On one helix of this target sits a tryptophan, a broad, flat, greasy side chain with one polar N–H group. A second tryptophan lies on a neighbouring strand. How should a binder meet them? The target is a DUF4031 domain-containing protein from Propionibacteriales, and the binder is a nanobody, numbered sequentially along the chain shown.

Target sequence: MTVYVDDYRTEARVGHLTARWSHLMADSVAELVAFAGRLGLQPAWLQDKPGGVHFDVTDPTRTEAIRLGAVPIRCRSEEWRRVVDEARQQHSGPRRPRRYPVEPG

Starting binder sequence: EVQLVESGGGLVQPGGSLRLSCTASGMIIQLLSTGWYRQAPGNQRELAATISSDGSTNYADSVKGRFTISRDKNTVYLQMNSLKPEDTAVYYCHLVVPYSPSSGATYWGQGTQVTVSS

This is the structural model for those sequences.
């Protein structure tokens, strides 16, 4: 049972301030929420999106996640694609029509 | 849940000093900005001072040179020197905690009274 954090680290502006953001994902929503709680992230901040269930984390939070045992994964790697595909399957919203999970783009 | 504990307010004579403190609950949080707003009776809440995660500071013109904001981990301090009756207000601790690139939470303390009078 594993929690992952990618290296997206993309800048976004919040007001006049800037932060770099990555994605925290896991093998299940329950694991993700439990791990995020250890980081001080609130359950209500969970991003339940068709693109994959995740938390958005800033660079300092990413560093702490790795210290606590999250596995760093490189964006666009094979492992990243498998983790993102799993995160997409965790989405609770409507899915029409259903995708076949092993078909590459 | 994020909780804020404020302290340091009170009654002081003009020219005096006070030091406010505000401690966020003892969790690691995605803090972008923290600081103090104030509200005098009959007025709107206004910025007094903020400090960003990169250490940069912002002060209202009315307090520049007299107030100093600083942060140590989960605690933010406001050192208020050369206090004037016009500084009388309820001072509120304020946190900006983004939780996605486009969304964030803002947290306010319950306020601490600062009264400057002869």

The helix tryptophan is the target's Trp45 and the strand one its Trp21. In the starting design, the binder's CDR3 residues Val97 and Tyr99 rest against Trp45, while Pro98 and Pro101 cover Trp21. Pro98 also meets the target's Val14, and Ser100 and Pro101 lie by its Asp56. In CDR1, Gln30 hydrogen-bonds to the target's Thr61 and to the backbone of Asp56 and Thr58.

Everything here is computed: models generated the complexes, scoring them gave the outcomes, and nothing was measured. Each step alters the incumbent, the best design so far, and a variant takes its place only if predicted to bind better.

### Step 1: CDR1 position 30

Does serine in place of Gln30 make the binder stick better to the target? Yes, binding is predicted to improve, and the variant becomes the incumbent. That is surprising, because Gln30 gives up all its hydrogen bonds and Ser30 makes no lasting contact. The whole pose shifts, though: the binder's Leu31 now reaches the target's Pro60 and Thr61, and Gly26 offers a backbone hydrogen bond to Gln42. The contacts alone don't settle why this is better.

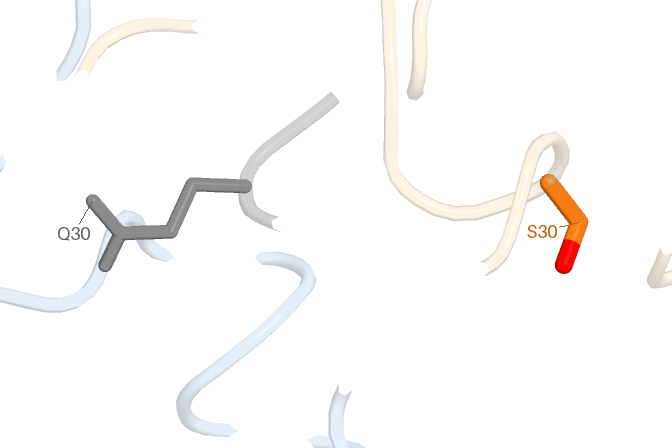
Serine (orange) in place of Gln30 (gray), with the old binder laid onto the new pose; no target residue, which would be blue, is close enough to be drawn. Each close-up shows one of several predicted models, with close polar atoms joined by dashes; the description keeps to bonds found in a majority of the models.

### Step 2: CDR3 positions 98 and 100

Do leucine in place of Pro98 and threonine in place of Ser100 leave the affinity intact? No, predicted affinity increases, and the pair is carried forward. Leu98 still covers the target's Val14 and Trp21, though it loses Leu17. Thr100 leaves Asp56 for Gln47. A flexible, greasy leucine plausibly suits that greasy patch, but the two substitutions are never separated.

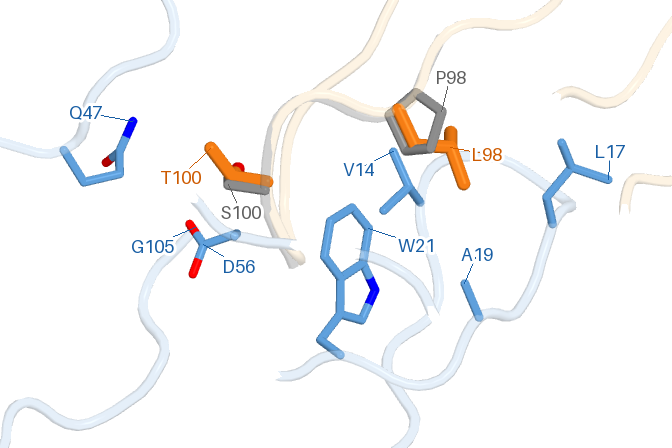
Leucine in place of Pro98 and threonine in place of Ser100, near the target's Val14, Trp21, Gln47 and Asp56.

### Step 3: CDR1 and CDR3 together

Take phenylalanine in place of Leu31, glutamate in place of Leu32, asparagine in place of Thr100 and aspartate in place of Ser102. Is this a better binder than the incumbent? No, it is predicted to be a far poorer one, and the incumbent stays. Before the change, Leu31 meets the target's Pro60, Thr61 and Glu64, Thr100 meets Gln47, and Ser102 grazes Val14. The variant's modelled interface is too uncertain to show what replaces them, so no single substitution can be blamed.

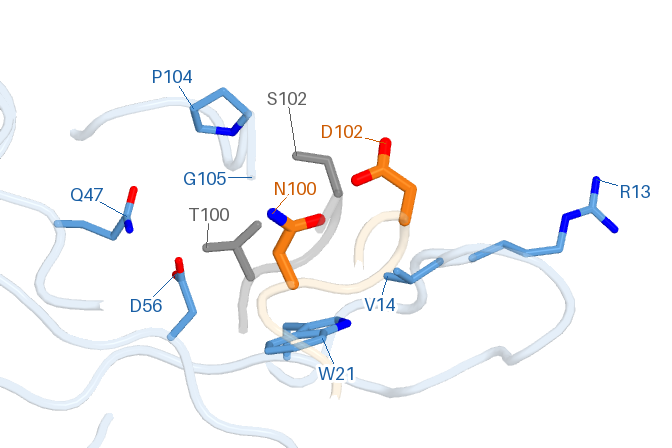
Asparagine in place of Thr100 and aspartate in place of Ser102, laid onto the earlier pose near the target's Arg13, Val14 and Gln47.

### Step 4: CDR2 position 53 and CDR3

With arginine in place of Ser53, histidine in place of Leu98, methionine in place of Thr100 and asparagine in place of Ser102, does the binder become less sticky? Yes, much less sticky by prediction, so the incumbent remains. Ser53 had been touching the target's Pro60, and Leu98 its Val14 and Trp21. No reliable new interface emerges. Histidine is more polar than leucine, which may suit the greasy patch less, but four changes are mixed here.

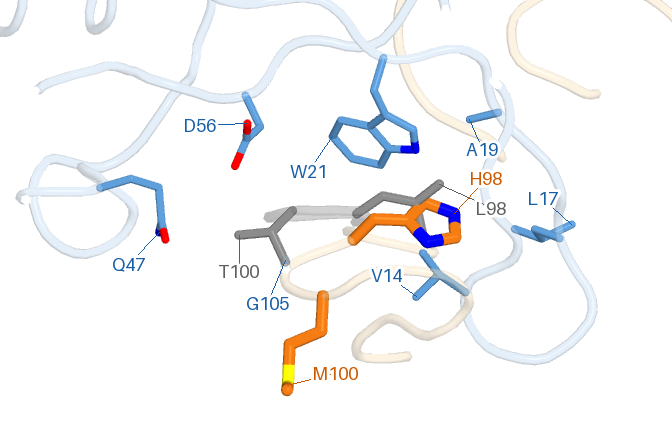
Histidine in place of Leu98 and methionine in place of Thr100, laid onto the earlier pose near the target's Val14, Trp21 and Gln47.

### Step 5: all three loops

Do lysine in place of Met27, methionine in place of Ser53, leucine in place of Thr100 and alanine in place of Pro101 make the binder stick better? No, binding is predicted to be far worse, and the incumbent is kept. Pro101 had been sitting against the target's Trp21 and Asp56, and Met27 against Gln42. Alanine offers less surface than proline, a possible part of the loss, but the new contacts can't be read with confidence.

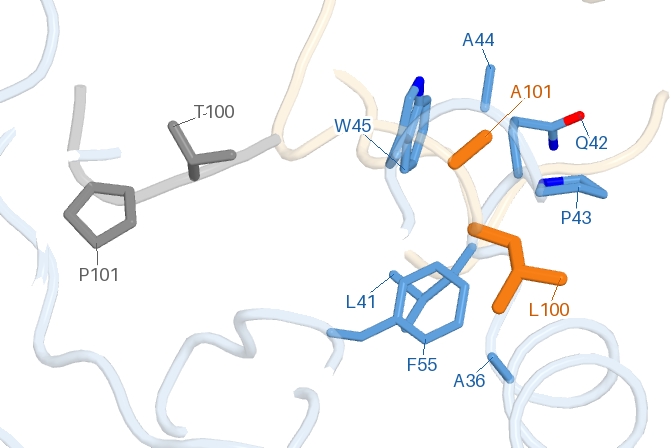
Alanine in place of Pro101 and leucine in place of Thr100, laid onto the earlier pose near the target's Leu41, Gln42 and Trp45.

### Step 6: CDR3 positions 100 and 102

Do isoleucine in place of Thr100 and arginine in place of Ser102 leave the affinity intact? No, it is expected to drop sharply, and the incumbent stands. Yet contacts are added: Ile100 keeps the target's Gln47 and gains Asp56, while Arg102 brushes Ala12, Arg13 and Val14. One likely cost is Arg102 coming near the target's Arg13, since both are positively charged.

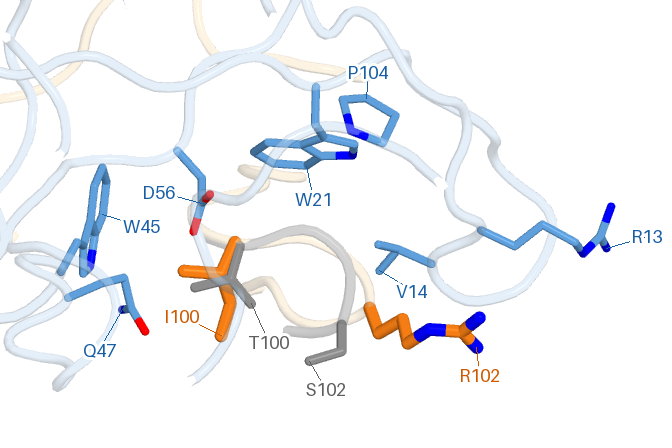
Isoleucine in place of Thr100 and arginine in place of Ser102, near the target's Arg13, Val14, Gln47 and Asp56.

### Step 7: CDR3 position 99

Is the binder with threonine in place of Tyr99 better than the incumbent? No, it is predicted to be a poorer binder, and Tyr99 stays. This substitution is made alone, so the result belongs to it. Thr99 still touches the target's Trp45, and the binder's Tyr107 joins it there, but Val96 loses Leu17. The likely reason is that small threonine can't match tyrosine's aromatic surface against a tryptophan.

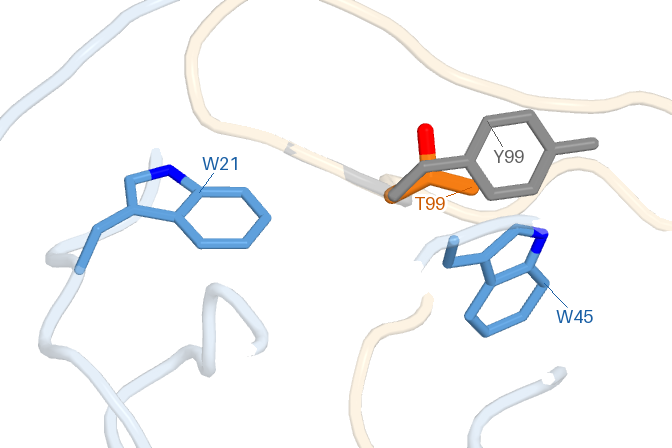
Threonine in place of Tyr99, near the target's Trp21 and Trp45.

### Step 8: CDR1 position 28 and CDR3

Now asparagine replaces Ile28, arginine Tyr99, isoleucine Pro101 and tyrosine Ser103. Does the binder become less sticky? Yes, far less so in the predictions, and the incumbent holds. The original residues touch the target's Leu39 (Ile28), Trp45 (Tyr99), Trp21 and Asp56 (Pro101), and lightly Val14 (Ser103). What the new ones do is unresolved. Losing the aromatic ring at 99 may again matter, though it can't be singled out.

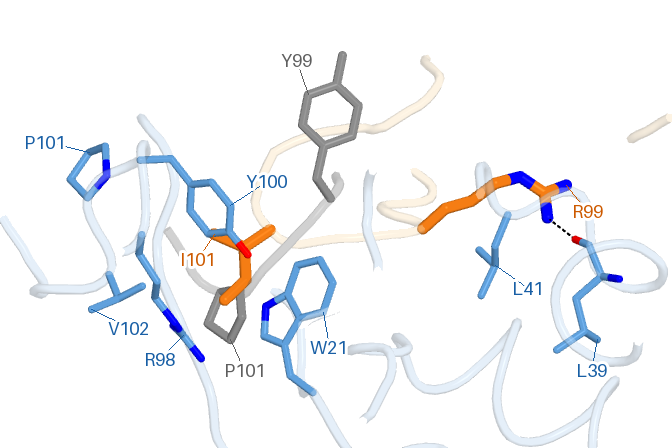
Isoleucine in place of Pro101 and arginine in place of Tyr99, near the target's Trp21, Leu39 and Leu41.

### Step 9: positions 31 and 102

Do isoleucine in place of Leu31 and threonine in place of Ser102 make the binder stick better? No, binding is predicted to be worse, and neither is kept. Leu31 had been against the target's Pro60, Thr61 and Glu64, whereas Ile31 holds nothing steadily. Thr102 skims Gly105 instead of Val14. The binder's Met27 gains Trp45, but Val96 loses Leu17. The lost contacts at 31 plausibly contribute.

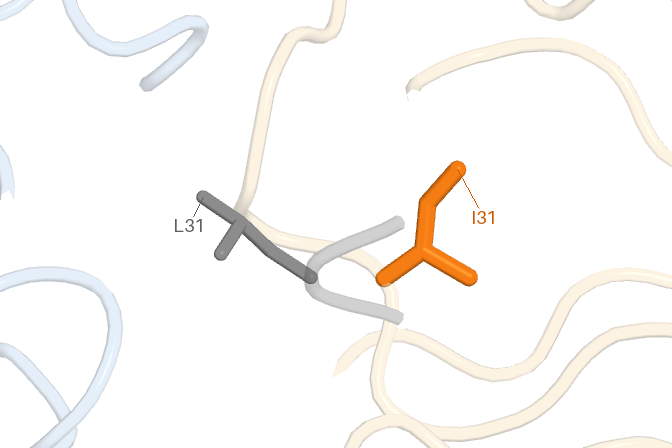
Isoleucine in place of Leu31, with the old binder laid onto the new pose; no target residue is close enough to be drawn.

### Step 10: CDR3 positions 102 and 104

Do leucine in place of Ser102 and asparagine in place of Gly104 leave the affinity intact? No, predicted affinity drops, and the incumbent is unchanged. Ser102 and Gly104 had both lightly touched the target's Val14, and neither replacement finds a stable partner. The pose also shifts, and the binder's Val96 moves off Leu17. The lost contacts fit the result without saying which substitution matters more.

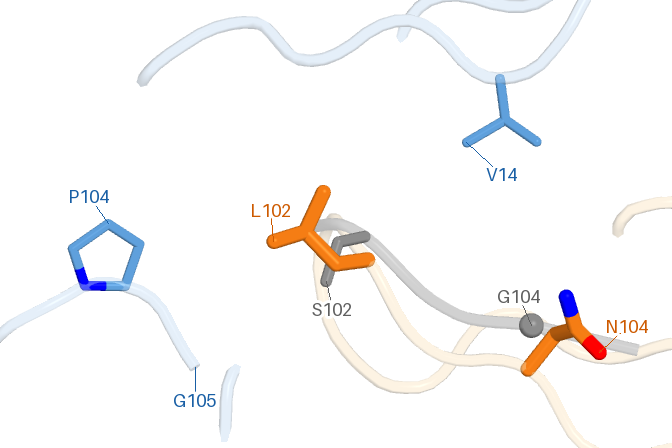
Leucine in place of Ser102 and asparagine in place of Gly104, near the target's Val14, Pro104 and Gly105.

### Step 11: positions 32 and 104

Is the binder with tyrosine in place of Leu32 and arginine in place of Gly104 better than the incumbent? Yes, it is predicted to be the better binder, and it takes over. Leu32 had no lasting contact, while Tyr32 lightly meets the target's Leu41 and Trp45. Arg104 lies more firmly against Val14 than glycine did. Elsewhere, the binder's Leu98 regains Leu17 and Ile28 reaches Glu64, although Lys73 comes near the equally positive Arg67. Extra side-chain surface at both positions probably helps, in shares unknown.

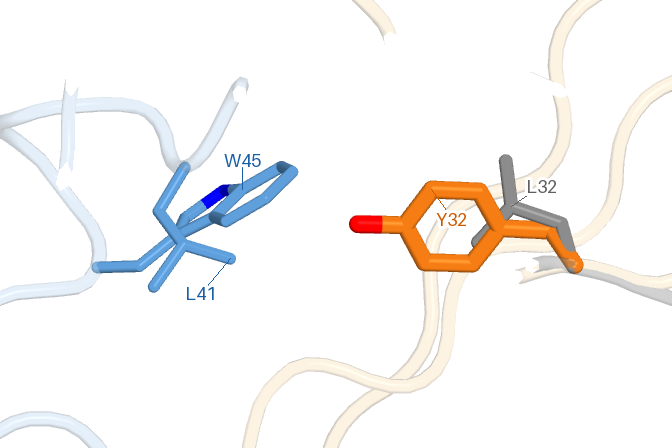
Tyrosine in place of Leu32, near the target's Leu41 and Trp45.

### Step 12: CDR3 positions 102 and 104 again

With glycine in place of Ser102 and proline in place of Arg104, does the binder become less sticky? Yes, it is predicted to be less sticky, so Arg104 and Ser102 remain. Both new residues still touch the target's Val14, and the binder's Leu98 adds Thr58, but Thr100 loses Gln47. Proline lacks arginine's length and charge, which may count, though the contacts explain the drop only in part.

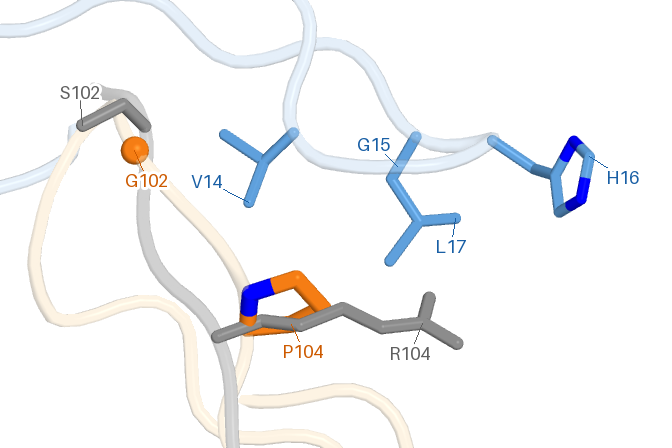
Proline in place of Arg104 and glycine in place of Ser102, near the target's Val14, Gly15, His16 and Leu17.

### Step 13: all three loops again

Do serine in place of Gly26, arginine in place of Ser53, alanine in place of Pro101 and tyrosine in place of Ser102 make the binder stick better? No, binding is predicted to be far worse, and the incumbent stays. Gly26 had grazed the target's Gly40 and Gln42, Ser53 had met Pro60, and Pro101 had covered Trp21 and Asp56. The new arrangement is not modelled reliably. Alanine's smaller surface at 101 is again only one suspect.

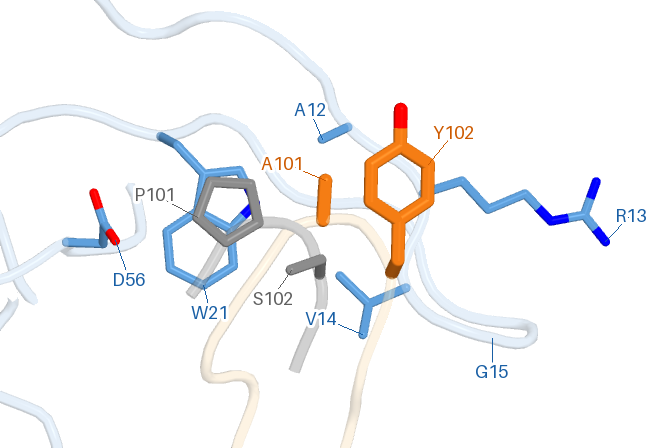
Alanine in place of Pro101 and tyrosine in place of Ser102, laid onto the earlier pose near the target's Arg13, Val14, Trp21 and Asp56.

### Step 14: two pairs in CDR1 and CDR3

Do aspartate in place of Leu31, methionine in place of Tyr32, leucine in place of Tyr99 and tyrosine in place of Pro101 leave the affinity intact? No, a large drop is predicted, and nothing is carried forward. The substitutions remove both tyrosines that meet the target's Trp45, along with Pro101 at Trp21 and Leu31 at Pro60 and Thr61. Losing two aromatic rings beside a tryptophan is a plausible cause, but the variant's own contacts remain unclear.

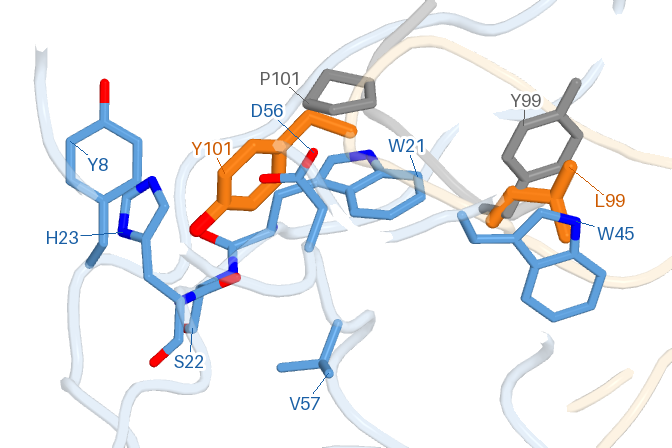
Tyrosine in place of Pro101 and leucine in place of Tyr99, laid onto the earlier pose near the target's Trp21, Trp45 and Asp56.

### Step 15: CDR1 positions 26 and 30, CDR3 positions 100 and 103

Consider proline in place of Gly26, glutamine in place of Ser30, valine in place of Thr100 and asparagine in place of Ser103. Is this a better binder than the incumbent? Yes, by prediction it is, and it becomes the incumbent. Gln30 again hydrogen-bonds to the target's Thr61 and to the backbone of Thr58, where Ser30 had no steady partner. Pro26, Val100 and Asn103 keep their predecessors' contacts. In the shifted pose, the backbones of the binder's Glu1 and Val2 hydrogen-bond to Gln42, and Lys73 leaves Arg67, though Leu31 loses Pro60 and Thr61. The added hydrogen bonds probably help, but the four substitutions arrive together.

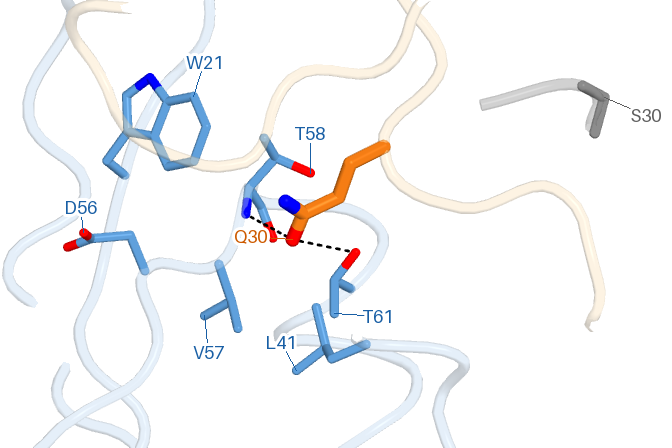
Glutamine in place of Ser30, with the old binder laid onto the new pose near the target's Asp56, Val57, Thr58 and Thr61.

### Step 16: positions 52 and 99

With aspartate in place of Ser52 and serine in place of Tyr99, does the binder become less sticky? Yes, it is predicted to be less sticky, and the incumbent is retained. Asp52 keeps the hydrogen bond to the target's His16, and Ser99 still touches Trp45. Lost are the backbone hydrogen bond from the binder's Glu1 to Gln42 and the one from Tyr107 to Trp45. Serine, like threonine before it, lacks tyrosine's aromatic surface, a likely part of the cost.

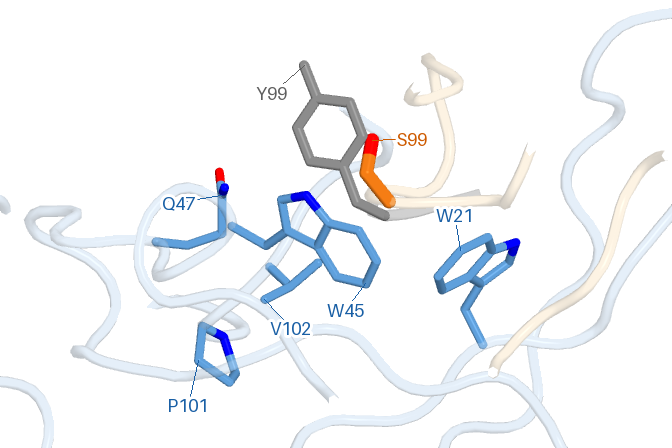
Serine in place of Tyr99, near the target's Trp21, Trp45 and Gln47.

### What this target wants from a binder

The overall best is the design from step 15, predicted to bind far better than the start. It differs from the start at positions 26, 32, 98, 100, 103 and 104; position 30 is glutamine once more.

Final binder sequence: EVQLVESGGGLVQPGGSLRLSCTASPMIIQLYSTGWYRQAPGNQRELAATISSDGSTNYADSVKGRFTISRDKNTVYLQMNSLKPEDTAVYYCHLVVLYVPSNRATYWGQGTQVTVSS

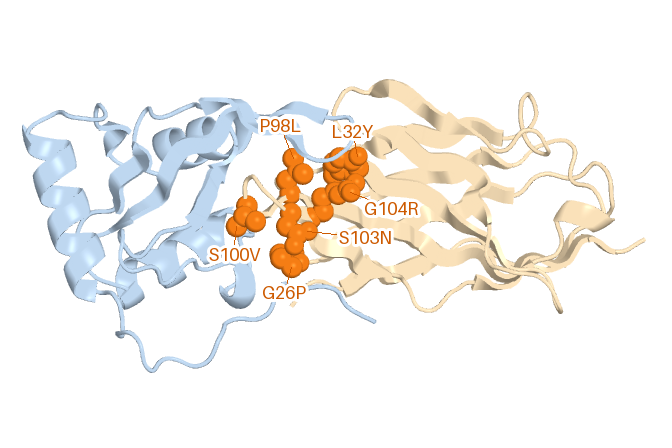
The whole final complex, target pale blue and binder pale orange, with the side chains that differ from the start as orange spheres.

The predictions favor an aromatic side chain facing the target's Trp45. Tyr99 is the best-supported case: threonine alone weakens predicted binding, and serine, arginine and leucine appear only in losing combinations. Beside it, Val97 and Tyr107 also meet Trp45.

Over Val14 and Trp21, they favor a greasy residue at 98, where leucine arrives in a winning pair and histidine in a losing group. Pro101 covers Trp21 and Asp56, and alanine, isoleucine and tyrosine there all come in losing mixtures. At 100, next to Gln47, threonine and valine come in winning sets, while asparagine, methionine, leucine and isoleucine come in losing ones.

Around the edges, Tyr32 now hydrogen-bonds to His16, as does Ser52, and Arg104 lies along Val14. Position 30 teaches caution: serine wins in one pose and glutamine returns with a winning group in another, so a side chain's worth depends on how the whole binder sits.

What to avoid, with the doubt that mixed substitutions leave, is trading Tyr99 for a small residue, disturbing Pro101, or replacing Ser102, where all seven alternatives appear in losing variants, though never alone.